# Fitting a minibinder to secondary thiamine-phosphate synthase

An exposed β-strand edge poses a double chemical problem. Its backbone offers hydrogen bonds that a partner must meet in register, while the surrounding side chains, some oily and some charged, each need suitable neighbours once water is displaced. This site on a bacterial secondary thiamine-phosphate synthase enzyme presents such an edge, flanked by a helix and loops.

The target sequence is: MEPKLGEHVTDFDFFHINDLTENLFDWIEESGVQEGSITVQSLHTTCVVAVNELDEPCLLGDINKFMRESIPRTKPYLHNSSIRTKNLCESDTKCDRNADSHMKSFLFGNHSQSIIVHEGKPVLGEWQRLCFIDLDGPRTRNIAISVVGV

The starting binder, 94 residues long, is: GNSYLIVTLPDGNVLVFKVDKKDDLTVTFVSEAGSTADITIEDQGVDGDNRYKKITVTRPPANDPDGKLVTLILDLVFDSKTRIIRLRLLERRQ

Every structure and effect described here comes from a model's prediction, not from measurement. At the start, the binder's first strand pairs with target Asp13 to Asp19, and its second and third strands lean against the target helix running from Pro57 to Arg68. Each step mutates the best design so far and is compared with it.

## The paired strand and its neighbours

What happens on changing binder Tyr4 to Val? Computed binding goes down sharply, and the mutation is dropped. On the first strand, Tyr4 pairs its backbone with target Ile17, rests against target Leu54, Asp55 and Leu60, and hydrogen-bonds to Asp55. With valine, the model cannot place the binder reliably. Valine suits a strand, but probably lacks the reach to cover this patch, and it has no hydroxyl.

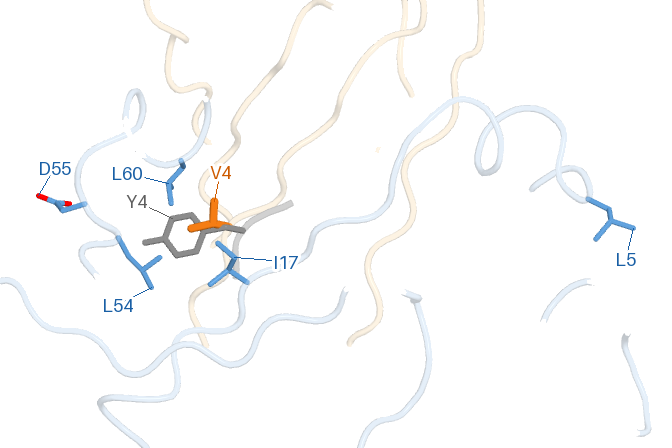
Binder Tyr4 to Val, with the old side chain gray, the new one orange, and target Leu5, Ile17, Leu54, Asp55 and Leu60 blue. Only one of the repeated predictions is pictured each time, with dashes for its possible hydrogen bonds; a bond that most other predictions lack is treated as absent in the text.

How does binder Ile6 to Lys fare? It is predicted to be severely damaging, so isoleucine stays. Ile6 pairs with the backbone of target Phe15 and nestles among target Phe15, Ile17, Leu60 and Asn64. The lysine variant yields no dependable complex, plausibly because a charge loses its water in this mostly oily hollow and gains little in return.

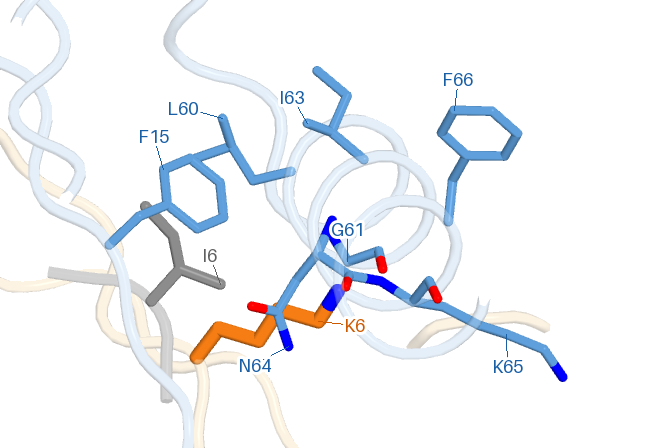
Binder Ile6 to Lys, overlaid on the earlier pose, with target Phe15, Leu60, Gly61 and Ile63 to Phe66.

What follows from binder Val7 to Ala together with Val30 to Leu? The variant is less likely to bind, by the model, and is set aside. Val7 touches target Phe12 and Phe14, whereas alanine reaches only Phe12. On the third strand, Leu30 still meets target Pro57, but binder Thr28 no longer does, and the salt bridge from binder Lys21 to target Glu22 disappears. Poorer cover of the aromatic rings may matter, though the mutations cannot be judged separately.

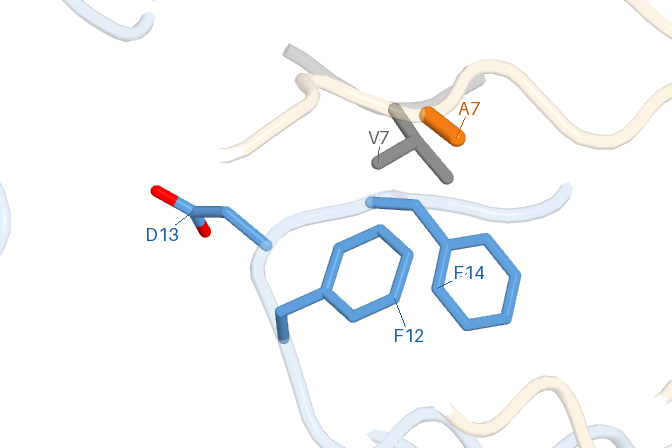
Binder Val7 to Ala beside target Phe12, Asp13 and Phe14.

## Around the target's N-terminal loop

What is the effect of binder Leu87 to Gly? Computed binding goes down, and leucine is retained. From the seventh strand, Leu87 lies against target Phe12, which glycine scarcely reaches. The binder shifts, bringing its Leu76 onto that ring and taking its Pro10 off. The substitute contact apparently fails to repay the lost hydrophobic packing.

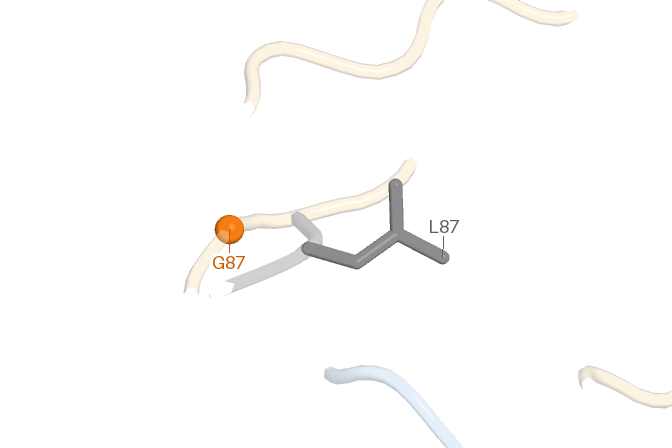
Binder Leu87 to Gly, with the old binder overlaid on the new pose and no target residue near enough to draw.

Suppose a step combines binder Glu32 to Trp with Leu87 to Gln: what then? By the model, the design is far less likely to bind, and neither mutation is kept. No trustworthy arrangement emerges. Tryptophan cannot reproduce the salt bridge from loop residue Glu32 to target Lys65, and glutamine offers target Phe12 a polar amide in place of hydrocarbon. Either change could be responsible.

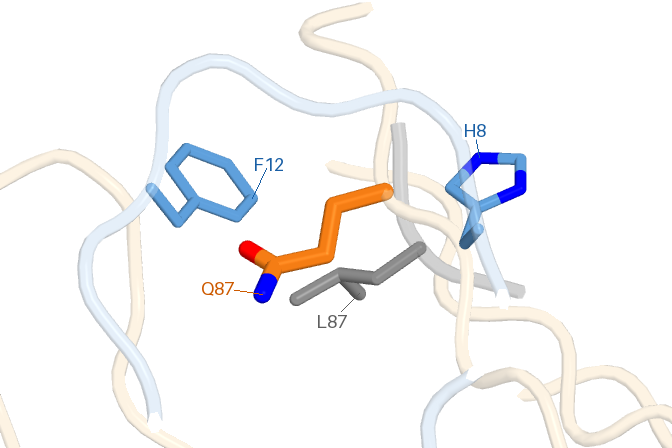
Binder Leu87 to Gln, overlaid on the earlier pose, with target His8 and Phe12.

And binder Leu87 to Val alone? Computed binding falls steeply, so Leu87 stays. The model no longer settles on a placement. Valine is hydrophobic, but shorter and branched nearer the backbone, so target Phe12 may favor leucine's particular shape. The contacts do not explain why valine fares worse than glycine.

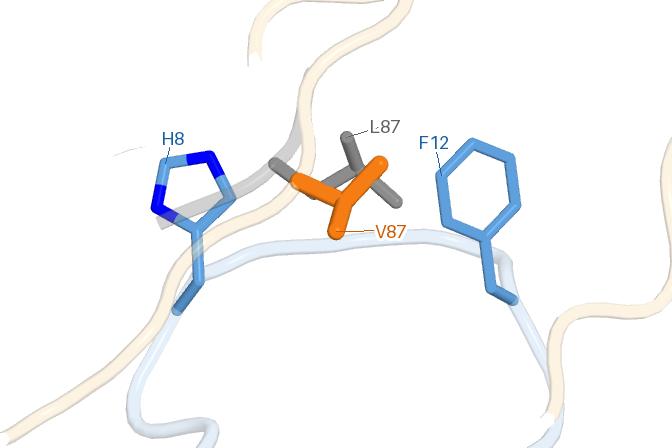
Binder Leu87 to Val, superimposed on the earlier pose, near target His8 and Phe12.

What does binder Arg88 to Ser do? It is predicted to be advantageous, and this variant becomes the best design so far. Arg88 has no steady target contact, while serine brushes target Gly6, Glu7 and His8. The binder repositions: its Tyr4 gains packing with target Ile17, its Val14 reaches target Lys65, and its Ile84 moves from target Glu7 to Pro138. A small side chain may let the seventh strand settle more comfortably beside the loop.

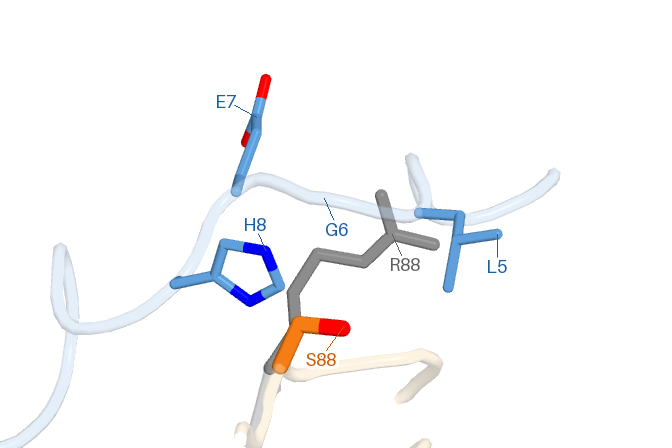
Binder Arg88 to Ser, with the old binder overlaid on the new pose, beside target Leu5, Gly6, Glu7 and His8.

## Along the target helix

How does the design respond to binder Ile6 to Val plus Leu9 to Pro? Computed binding goes up, and both mutations carry forward. Val6 keeps the backbone pairing and the contacts with target Phe15, Leu60 and Asn64, though not Ile17. In the following loop, Leu9 only grazes target Arg68, whereas Pro9 sits against target Phe12. Binder Val14 loses touch with target Lys65. Valine preserves the oily character that lysine lacks, and proline may stiffen the loop, but the credit belongs to the pair.

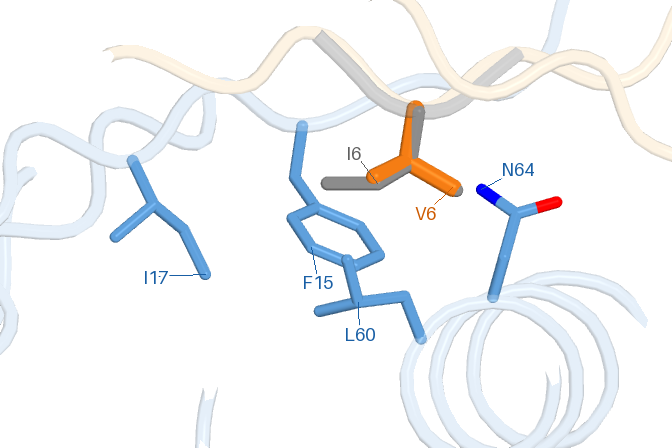
Binder Ile6 to Val among target Phe15, Ile17, Leu60 and Asn64.

What comes of changing binder Glu32 to Asp? The design is more likely to bind, by the model, and Asp32 is adopted. The shorter acid gives up packing against target Lys65 but keeps the salt bridge. Elsewhere, the backbones of binder Pro9 and Pro10 gain hydrogen bonds to target Arg68, and binder Tyr52 meets target Leu5, while binder Lys18 loses its packing with target Asp55. Holding the same charge on a shorter arm may allow better seating overall.

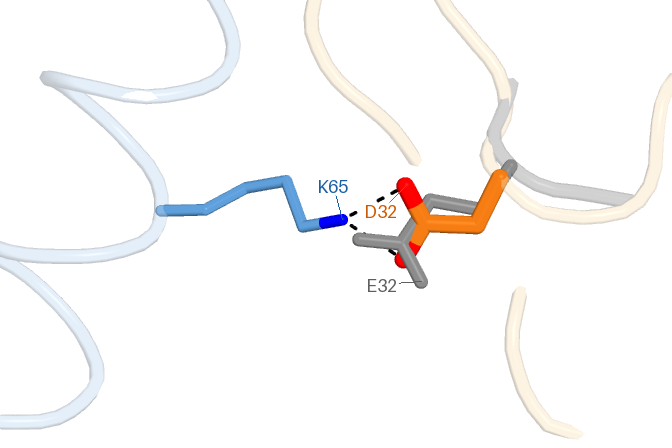
Binder Glu32 to Asp next to target Lys65.

Where does binder Thr8 to Asn lead? Computed binding drops a long way, and threonine remains. Thr8 pairs its backbone with target Asp13, hydrogen-bonds to target Asn64 and leans on Arg68. Asparagine still touches Arg68 and hydrogen-bonds to it, but loses the bonds to Asp13 and Asn64. Binder Pro9 and Pro10 also lose their bonds to Arg68. Asparagine favors strands less than threonine does, so this end of the pairing probably frays.

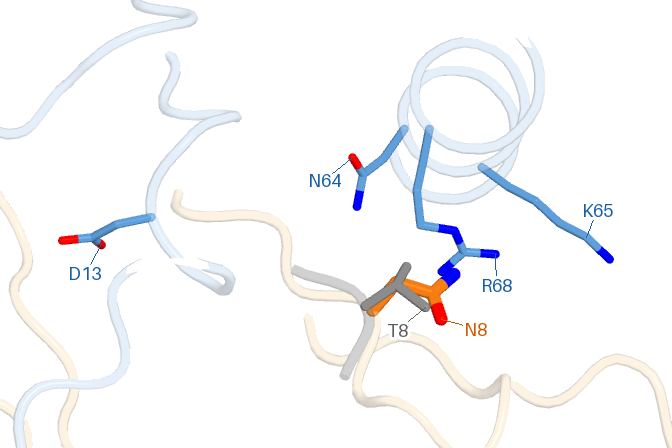
Binder Thr8 to Asn with target Asp13, Asn64, Lys65 and Arg68.

What about binder Asp32 to Asn alongside Ser88 to Asp? The combination is predicted to be highly damaging and is discarded. The model finds no convincing complex. Asparagine removes the charge that pairs with target Lys65. Ser88 by now rests against target Gly6 and Glu7, so an aspartate there could be repelled by the glutamate. This step cannot separate those explanations.

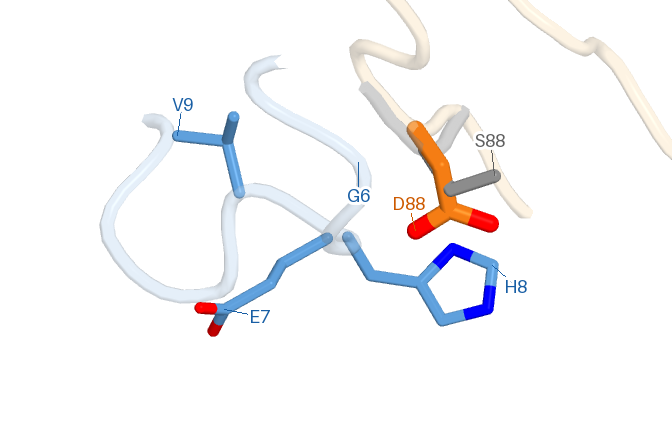
Binder Ser88 to Asp with target Gly6, Glu7, His8 and Val9.

## The strand's side chains and the interface rim

How does binder Val7 to Leu turn out? The variant is less likely to bind, by the model, so valine stays. Leucine still touches target Phe12 and Phe14, but binder Tyr52 parts from target Leu5. The extra bulk may nudge the surfaces apart. Both leucine and alanine also lack valine's strand-favoring β-branch.

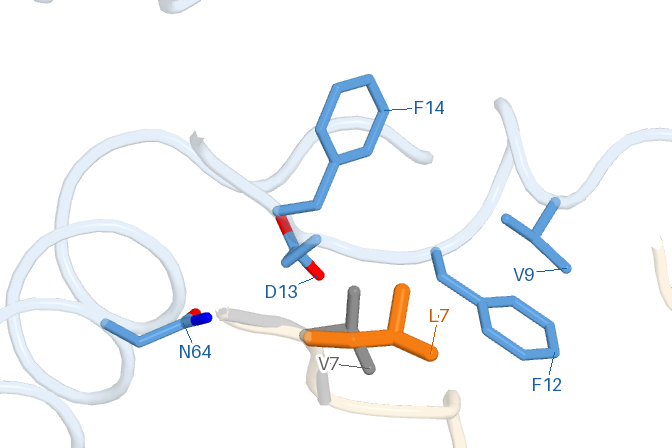
Binder Val7 to Leu among target Val9, Phe12, Asp13, Phe14 and Asn64.

What results from binder Asp75 to Glu? Computed binding goes down drastically, and the mutation is rejected. On the sixth strand, Asp75 makes only glancing contact with target Lys4, yet lengthening it without changing its charge leaves the binder's placement uncertain. The contacts do not account for so large an effect.

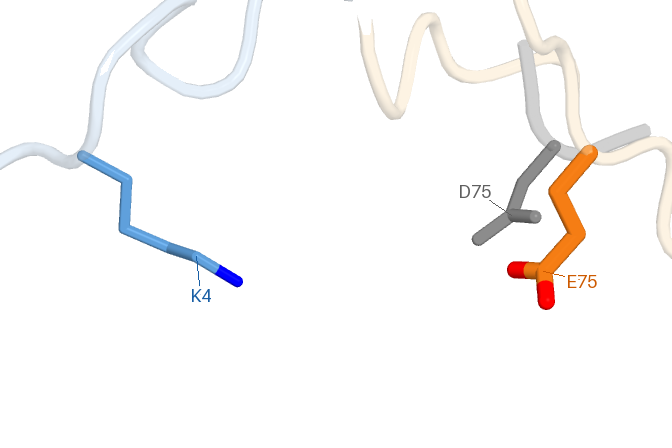
Binder Asp75 to Glu near target Lys4.

How do binder Ser3 to Arg and Pro9 to Ile perform together? They are predicted to be strongly damaging, and both are left behind. On the first strand, Arg3 keeps serine's hydrogen bond to target Asn18 and adds another to His16. Ile9, however, hardly meets target Phe12. The loop's backbone bonds to target Arg68 vanish, as do the contacts of binder Pro10 with target Asp11 and binder Tyr52 with target Leu5. A disturbed loop is a plausible cause, though neither mutation is tested alone.

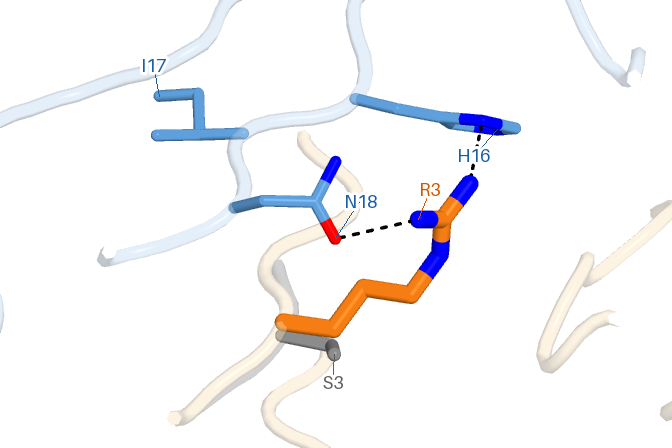
Binder Ser3 to Arg beside target His16, Ile17 and Asn18.

What happens with binder Arg83 to Met? Computed binding declines, and arginine is kept. On the seventh strand, Arg83 only skims target His16 and Asn18, whereas Met83 forms a backbone hydrogen bond to His16. Binder Thr8 gains contacts with the target helix but loses its backbone pairing with target Asp13, and binder Val7 leaves target Phe14. The new contacts seem not to compensate for those lost along the paired strand.

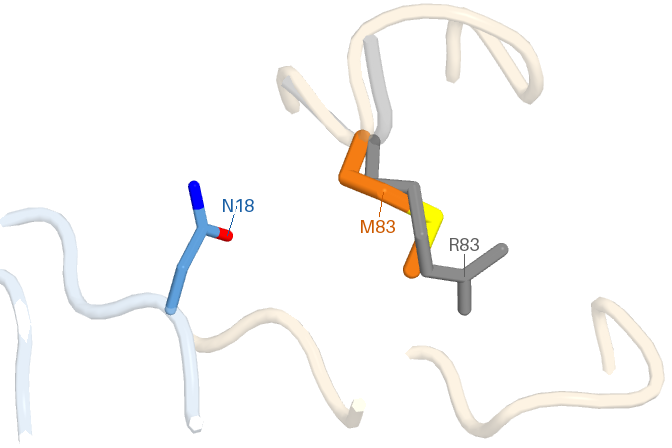
Binder Arg83 to Met near target Asn18.

## The whole interface

The best design overall carries Ile6 to Val, Leu9 to Pro, Glu32 to Asp and Arg88 to Ser. By the model, it is far more likely to bind than the starting design, and its interface is confidently predicted.

Its sequence is: GNSYLVVTPPDGNVLVFKVDKKDDLTVTFVSDAGSTADITIEDQGVDGDNRYKKITVTRPPANDPDGKLVTLILDLVFDSKTRIIRLSLLERRQ

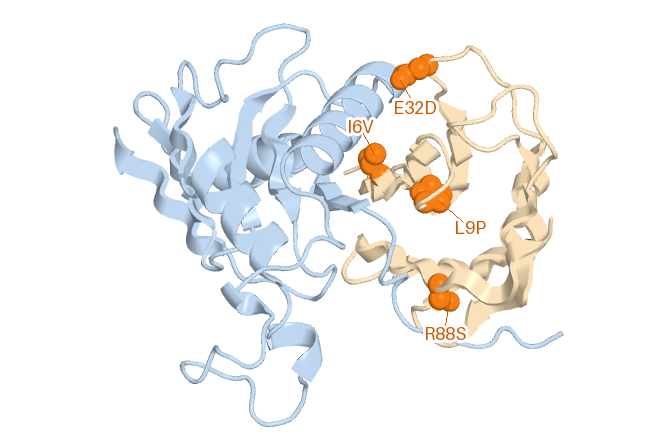
The final complex, with the target pale blue, the binder pale orange and the side chains that differ from the start as orange spheres.

The predictions favor a binder strand that stays paired from target Asp13 to Asp19. Along it, they favor tyrosine at binder position 4, a branched hydrophobic residue at 6, valine at 7 against target Phe12 and Phe14, and threonine at 8. Around that strand, they favor a Pro9 and Pro10 loop engaging target Phe12 and Arg68, a short acid at binder position 32 facing target Lys65, leucine at 87 against target Phe12, and a small neutral residue at 88.

They argue against placing a charge at binder position 6, shrinking Tyr4 or Leu87, enlarging Val7, lengthening Asp75, and trading backbone pairing for new contacts at the rim.